Minibinder against a BadM/Rrf2 family regulator: changes at the interface

The target was a transcriptional regulator of the BadM/Rrf2 family from Alphaproteobacteria, and the sequence used may be one domain of it. Proteins of this family bind DNA and control transcription. All structures and outcomes on this page were computed, not measured, so real binding could turn out differently.

Target sequence: MRLTNRTDIAVRTLMYLAIHDDRIVPIDEIVEKTASHRSQVVAAVQKLRKTGYIKSTVGRSGGVALDRDPGDIRISSIVKLIEPDFFLTECHEKNCAARCTFYTACQLRSALDGALEAFFAALSRVTLADLVDNKNELLTAIDGSRSRNTPEMMR

The site on the target mixed charge and grease. Lys47, Lys50 and Arg74 offered positive charge, Asp113 and Glu117 offered negative charge, and Leu81, Pro84, Phe86, Phe87 and Leu116 gave hydrophobic surface. Tyr53 and Ser77 added polar groups.

The binder was an 89-residue helical minibinder. In the starting model, its helix 1 lay by target Pro84, helix 2 by Lys47 and Lys50, helix 3 by Tyr53, Arg74 and Ser77, and helix 4 by Phe87, Asp113 and Glu117. Each variant was built from the parent sequence, meaning the best design so far, and replaced it only if predicted to bind better.

Starting design: GRRARAREGASILIAARALGLISDDAFDRQLAAVARRYGLPIDSVLDVSPATLRRVAERLRQDPPAVLRQLFPDARDEAEVRRRVRGYF

Folding the sequences together gives this model.
Amino acid sequence: MRLTNRTDIAVRTLMYLAIHDDRIVPIDEIVEKTASHRSQVVAAVQKLRKTGYIKSTVGRSGGVALDRDPGDIRISSIVKLIEPDFFLTECHEKNCAARCTFYTACQLRSALDGALEAFFAALSRVTLADLVDNKNELLTAIDGSRSRNTPEMMR
Amino acid sequence: GRRARAREGASILIAARALGLISDDAFDRQLAAVARRYGLPIDSVLDVSPATLRRVAERLRQDPPAVLRQLFPDARDEAEVRRRVRGYF
């Protein structure tokens, strides 16, 4: 079970768009700022557009923007979209005769199924908004813009 | 309700993609179509559990046309379902 670079790039693309929610963002800017291969960013954008997470515009000033509120985008949903085979096991009841031979493999698969359930229960609580909660601090670091006051004392 | 029907459709699509029964492009387009058909955000449609996905995958292994027909309630017969599924492979 392994998350791919595709998932990482898709999430980084979404985070960048959430930070720059006031404008259309050119794809070349996303490639530069996320330090990703252009072909991988283009593939992520196409998948996110086809499934309704982002919208695109054409032309010289073209680019992409979010088409959903960041608070309505769960990271678990993005993983399910990019990694559909991640949620399946090959083990099933039809291998009963093989189960007696592979008892340890069945116990391991059951444990991994439980871990998978716990993993996605935790991810279902994380939204894109949570990932970019420090938007003003990120903008200040990138652009040299005046930082906002912090409501809490430094740790 | 409509939310449950949409999530069932999404579960079928996720399992079918993972089993290699539909292409990635067909998966993307059909998932968006399910969300539009029921008027739901894609994120809500994708709110399905791994346990549900495993159950649907087992049904797909046993009888793919019967399960895939649920994606196309307007299909007249199984031949039409098979044509729509093949167009997505």

The first variant combined Ala15Val and Leu53Arg. Ala15, in helix 1, had no steady contact with the target, while Leu53, in helix 4, packed against target Phe87. As a variant of the parent sequence, Ala15Val with Leu53Arg was predicted to be a much weaker binder of the target. The model gave no reliable placement, so no new contacts could be read. A likely factor was the charged arginine replacing a greasy side chain beside an aromatic one, though the two changes were not separated.

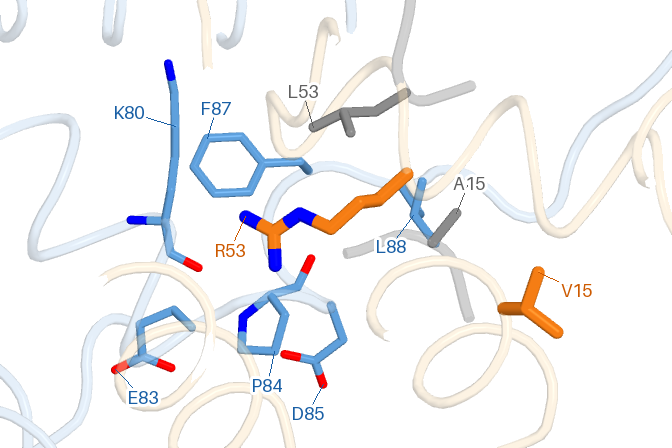
Leu53Arg and Ala15Val laid onto the parent pose, with old side chains gray, new ones orange and target residues, including Phe87, Pro84 and Leu88, blue. Each close-up shows one of several predicted models, with close polar atoms joined by dashes; the description keeps to bonds found in a majority of the models.

The next variant joined Phe27Trp and Leu46Lys. Phe27, in helix 2, packed on target Leu81. Leu46, in helix 3, packed on target Ser77, and its backbone hydrogen-bonded to Lys80. So here was the deal with the Phe27Trp and Leu46Lys variant: it was predicted to bind the target far worse. Its position on the target was too uncertain to show what the new residues touched. Leu46Lys put a positive charge close to target Lys80, which may have cost binding, but the larger tryptophan could also have contributed.

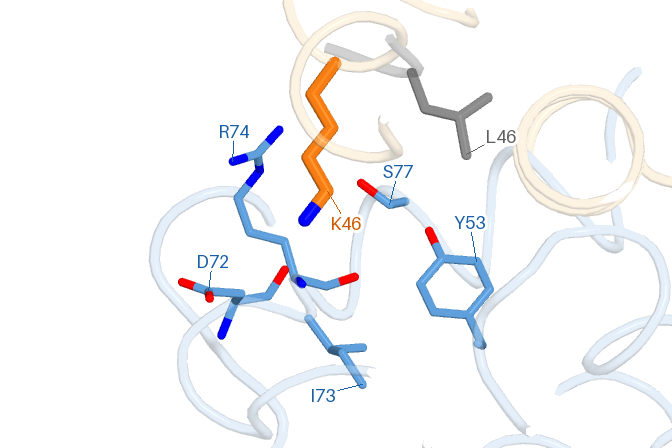
Leu46Lys laid onto the parent pose, near target Tyr53, Arg74 and Ser77.

Ile14Val and Ala51Asp were then made together. Ile14, in helix 1, packed on target Pro84, and Ala51, in helix 4, made a backbone hydrogen bond to Glu117. On the matter of Ile14Val with Ala51Asp, predicted binding suffered badly. No trustworthy interface came out of the model. Aspartate brought a negative charge near the target's own negative Glu117, a plausible source of repulsion. Valine was only slightly smaller than isoleucine, but its share in the loss was not tested separately.

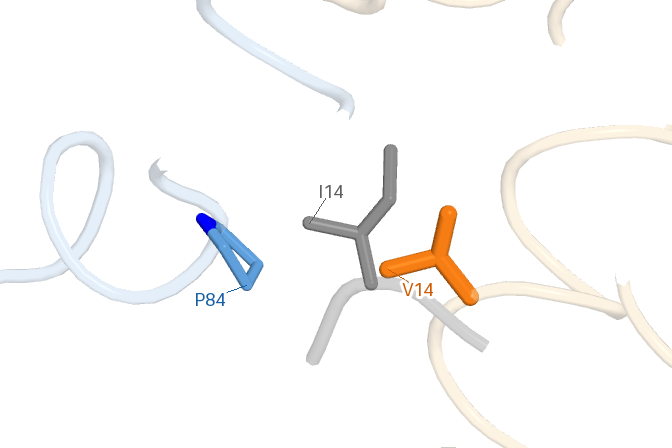
Ile14Val laid onto the parent pose, beside target Pro84.

Another pair was Leu46Tyr and Pro50Asn. Leu46 was the helix 3 residue next to target Ser77 and Lys80, and Pro50, in helix 4, packed on target Leu116 and Glu117. Here was the call for Leu46Tyr with Pro50Asn: predicted binding was sharply down. The variant's contacts could not be assigned with any confidence. Asparagine is more polar than proline and probably suited the greasy surface of Leu116 less well, while tyrosine was bulkier than the leucine it replaced. The pair did not show which change mattered more.

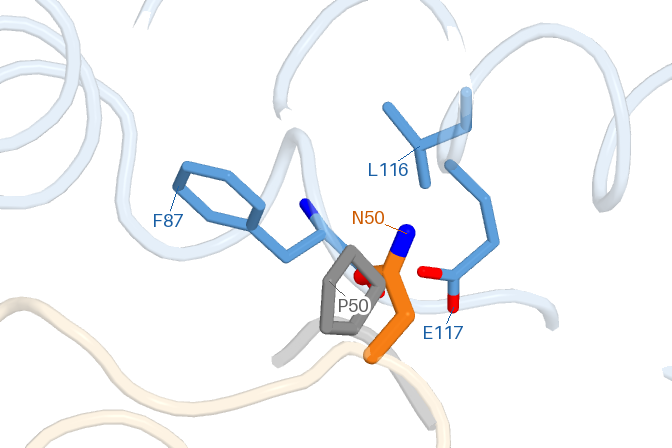
Pro50Asn laid onto the parent pose, with target Phe87, Leu116 and Glu117.

Phe27His and Arg54Tyr came next. Phe27 packed on target Leu81. Arg54, in helix 4, packed on target Thr89 and Asp113 and formed a salt bridge with Glu117. As a variant of the parent sequence, Phe27His with Arg54Tyr was expected to be a much weaker binder of the target. The modelled complex was too unsure to read in detail. Tyrosine could not replace arginine's positive charge opposite Glu117, and histidine was more polar than phenylalanine against Leu81. Either loss, or both, may have counted.

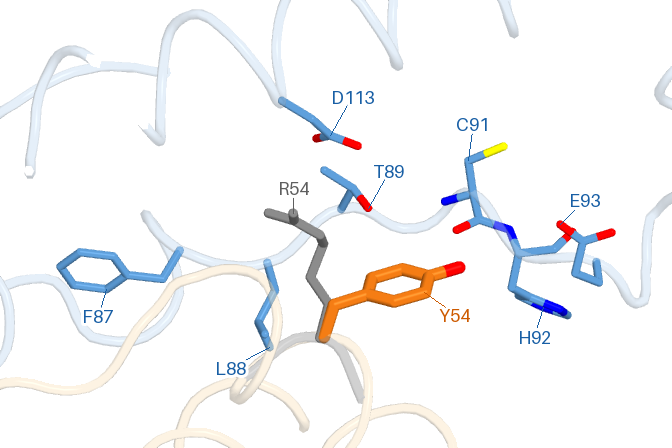
Arg54Tyr laid onto the parent pose, near target Phe87, Thr89 and Asp113.

The following variant carried Asp28Lys and Ala51Gln. Asp28, in helix 2, packed on target Lys47, Lys50 and Thr51 and made a salt bridge with Lys47. Ala51 again contributed its backbone hydrogen bond to Glu117. So here was the deal with the Asp28Lys and Ala51Gln variant: by the model's estimate, it bound the target far worse. Where it would sit was left unresolved. The probable problem at position 28 was charge reversal, since lysine would face two target lysines. The larger, polar glutamine was an untested second suspect.

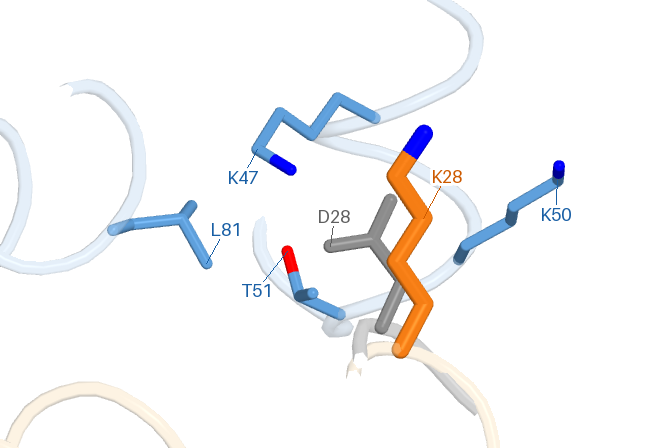
Asp28Lys laid onto the parent pose, facing target Lys47, Lys50, Thr51 and Leu81.

Asp43Tyr was tried alone. Asp43, in helix 3, was a hub of the interface: it hydrogen-bonded to target Tyr53 and Ser77, packed on Ile73 and Arg74, and held Arg74 through a salt bridge and further hydrogen bonds. On the matter of Asp43Tyr, predicted binding suffered heavily. The model did not commit to a bound arrangement, so tyrosine's own contacts stayed unknown. With a single change, the loss could be traced to this position. Tyrosine is neutral and much larger, so it likely gave up the charge pairing with Arg74.

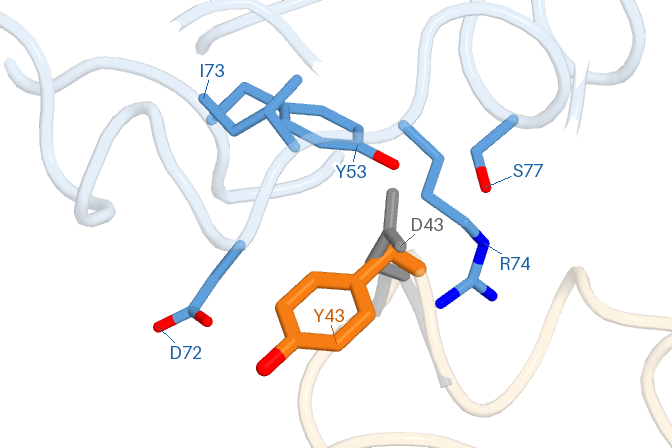
Asp43Tyr laid onto the parent pose, with target Tyr53, Ile73, Arg74 and Ser77.

Arg54Thr, also a lone change, returned to the helix 4 arginine that packed on target Thr89 and Asp113 and paired with Glu117. Here was the call for Arg54Thr: predicted binding was far down. No dependable set of contacts emerged. Threonine is short and uncharged, so it probably could not reach or balance the acidic residues that arginine had engaged.

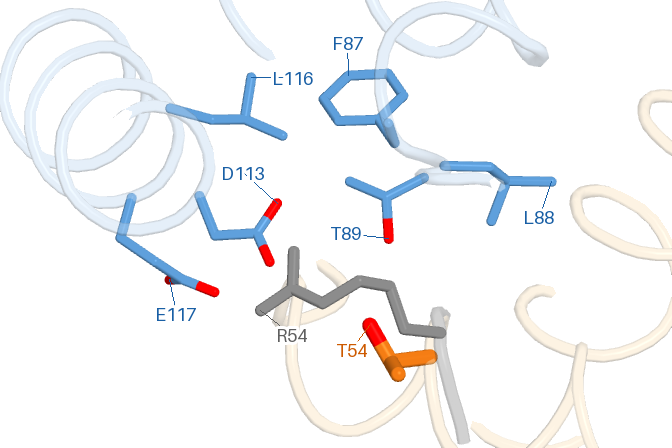
Arg54Thr laid onto the parent pose, near target Asp113, Leu116 and Glu117.

Ala16Gly and Val48Leu were paired next. Ala16, in helix 1, had no steady target contact. Val48, in the loop before helix 4, used its backbone to hydrogen-bond to target Lys80. As a variant of the parent sequence, Ala16Gly with Val48Leu was modelled as a much weaker binder of the target. The placement was again too doubtful to interpret. The starting contacts did not explain this result: one residue touched nothing steadily, and the other worked through its backbone, which every residue has.

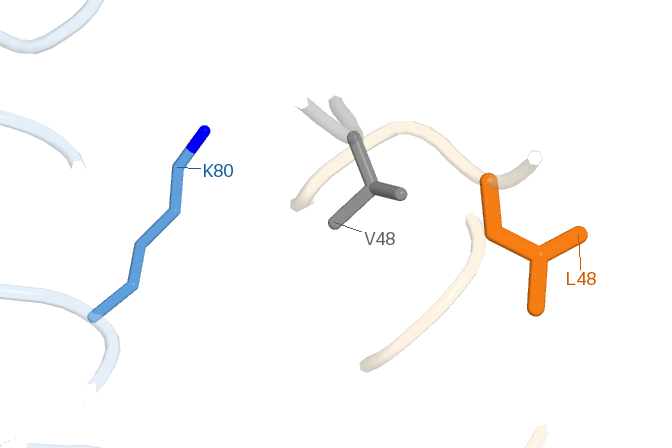
Val48Leu laid onto the parent pose, beside target Lys80.

Asp28Gly altered the helix 2 aspartate by itself. In the parent sequence this residue packed on target Lys47, Lys50 and Thr51 and formed the salt bridge with Lys47. So here was the deal with the Asp28Gly variant: it was predicted to bind the target far worse. The model offered no firm pose for it. Glycine has no side chain to carry a charge, so losing the negative partner for Lys47 was the likeliest cause.

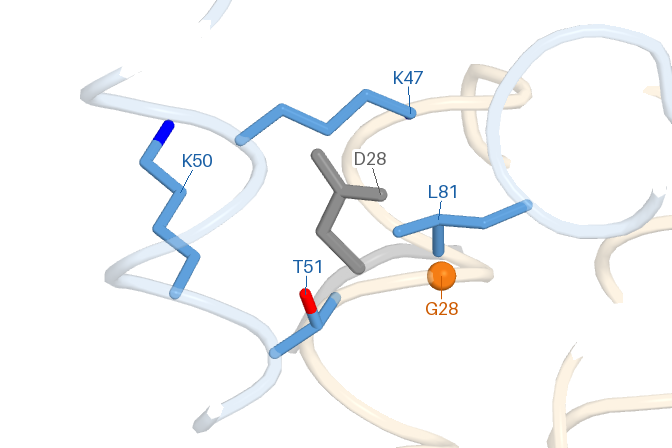
Asp28Gly laid onto the parent pose, with target Lys47, Lys50, Thr51 and Leu81.

Ile14Gly and Ala15Ser were neighbouring changes in helix 1. Ile14 packed on target Pro84, whereas Ala15 made no steady contact. On the matter of Ile14Gly with Ala15Ser, computed binding suffered by a wide margin. The complex could not be placed well enough to list contacts. Glycine removed the whole hydrophobic side chain facing Pro84, a reasonable explanation, although serine's added polarity was not ruled out.

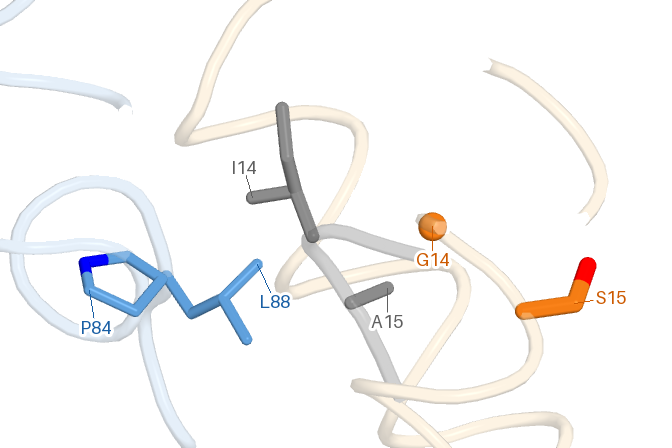
Ile14Gly and Ala15Ser laid onto the parent pose, near target Pro84 and Leu88.

Ile14Val was then combined with Ala51Glu. The old residues were the isoleucine against target Pro84 and the alanine whose backbone hydrogen-bonded to Glu117. Here was the call for Ile14Val with Ala51Glu: predicted binding was steeply down. Any contacts in the model were too shaky to use. Glutamate, like the aspartate tried earlier, placed a negative charge near Glu117, so repulsion was again a fair guess. Valine was present both times, however, and its effect remained open.

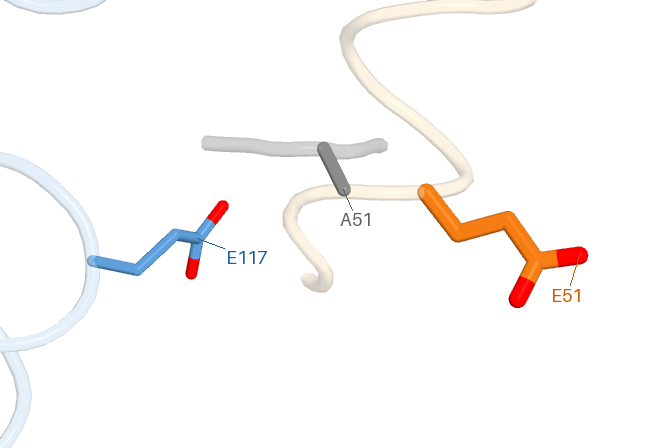
Ala51Glu laid onto the parent pose, beside target Glu117.

Ser44Ala was a single change in helix 3, next to Asp43. Ser44 made only marginal contact with target Arg74. As a variant of the parent sequence, Ser44Ala was predicted to be a much stronger binder of the target, and it became the new parent sequence. Ala44 still only grazed Arg74. Elsewhere, Ile14 now packed on Phe86, Arg17 hydrogen-bonded to the backbone of Glu83, and Asp24 formed a salt bridge with Arg6. Asp43 lost its packing on Ile73, and Leu53 lost its packing on Phe87. The local contact did not explain so large a gain, which seemed to come with a resettling of the whole interface.

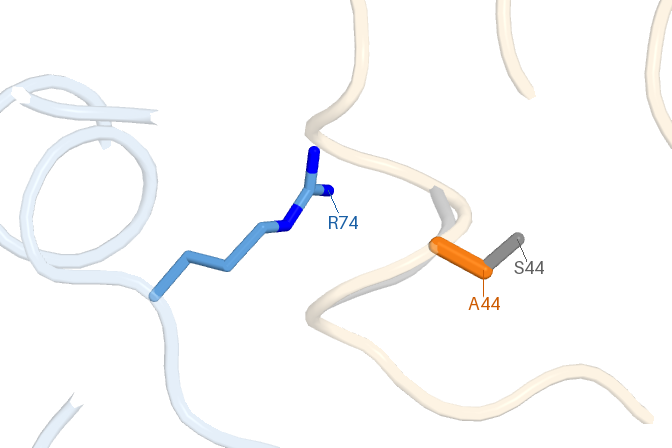
Ser44Ala in helix 3, with target Arg74.

Arg54Lys was tested on the Ser44Ala parent, where Arg54 packed on target Asp113 and made salt bridges with both Asp113 and Glu117. So here was the deal with the Arg54Lys variant: it was predicted to bind the target far worse, and the parent sequence kept Arg54. The binder shifted, and Lys54 had no steady target contact. Also gone were the packing of Ile14 on Phe86, the backbone hydrogen bond from Asp43 to Arg74, and the packing of Asp47 on Arg74. Lysine kept the positive charge, so charge alone was evidently not enough; arginine's larger, differently shaped end group may have been needed to hold both acids.

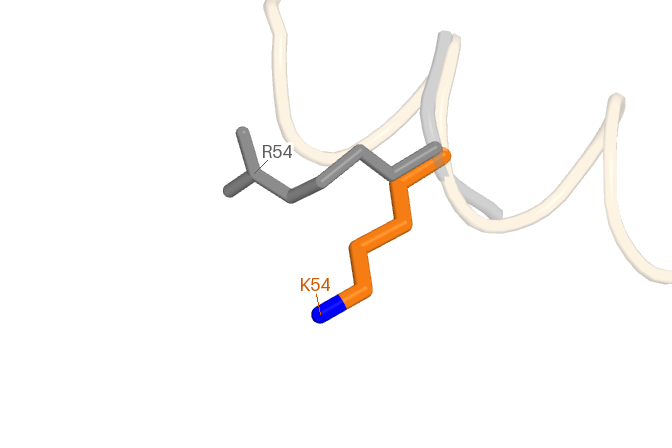
Arg54Lys, with the old binder laid onto the new pose and no target residue close enough to be drawn.

Ser23Lys and Ile42Val were made together on the same parent. Ser23, in the loop before helix 2, had no steady target contact, and Ile42, in helix 3, packed on target Thr51 and Tyr53. On the matter of Ser23Lys with Ile42Val, predicted binding improved, and both changes were carried forward. Lys23 still touched nothing steadily, and Val42 kept the same two partners. Next door, Asp43 gained packing on Tyr53 and Ile73 and a backbone hydrogen bond to Tyr53. The slightly smaller valine may have let Asp43 sit closer, but the pair did not show which change helped.

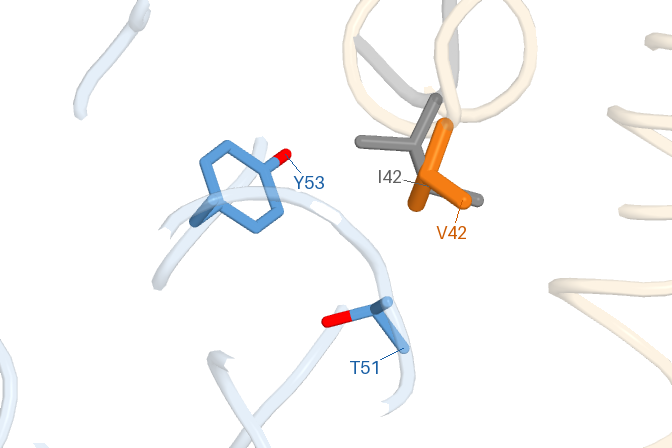
Ile42Val in helix 3, with target Thr51 and Tyr53.

The best design overall therefore carried Ser23Lys, Ile42Val and Ser44Ala, and was predicted to bind far better than the starting design.

Final design: GRRARAREGASILIAARALGLIKDDAFDRQLAAVARRYGLPVDAVLDVSPATLRRVAERLRQDPPAVLRQLFPDARDEAEVRRRVRGYF

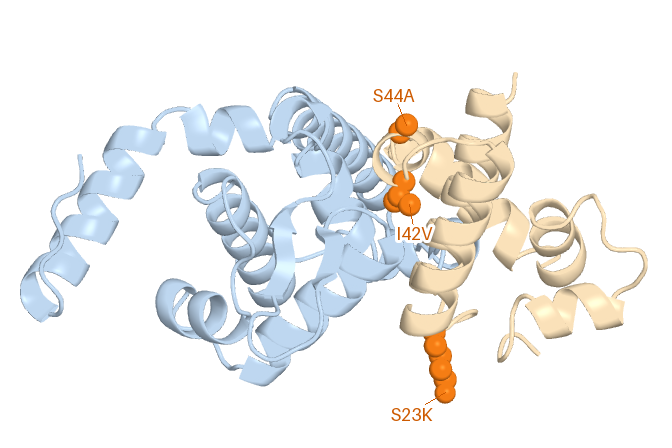
The whole final complex, target pale blue and binder pale orange, with the side chains that differ from the start shown as orange spheres.

Taken together, the predictions favored a binder that matched the target's charges at a few fixed points. Position 43 wanted an aspartate to engage Arg74, Tyr53 and Ser77. Position 28 wanted a negative side chain facing Lys47; losing it in the glycine variant was costly, and the lysine swap pointed the same way. Asp24 and Asp25 also paired with basic target residues in the final model, but were never varied. Position 54 wanted arginine specifically, because threonine and even lysine, each tested alone, were predicted to be much worse.

Between those points, the predictions favored hydrophobic side chains: Ile14 and Leu53 at Phe86, Phe27 at Leu81, Leu46 by Ser77, and Pro50 on Leu116, Glu117 and Phe120. Support here was softer, since every change at these positions was made alongside another. At position 51, small alanine looked safest near Glu117; aspartate, glutamate and glutamine all appeared in losing pairs. Valine was accepted at position 42 and alanine was clearly favored at 44, though the contacts did not fully say why. The main things to avoid were positive charge facing Lys47 and Lys50, loss of the arginine at 54, and, more tentatively, polar or charged side chains on the greasy patches.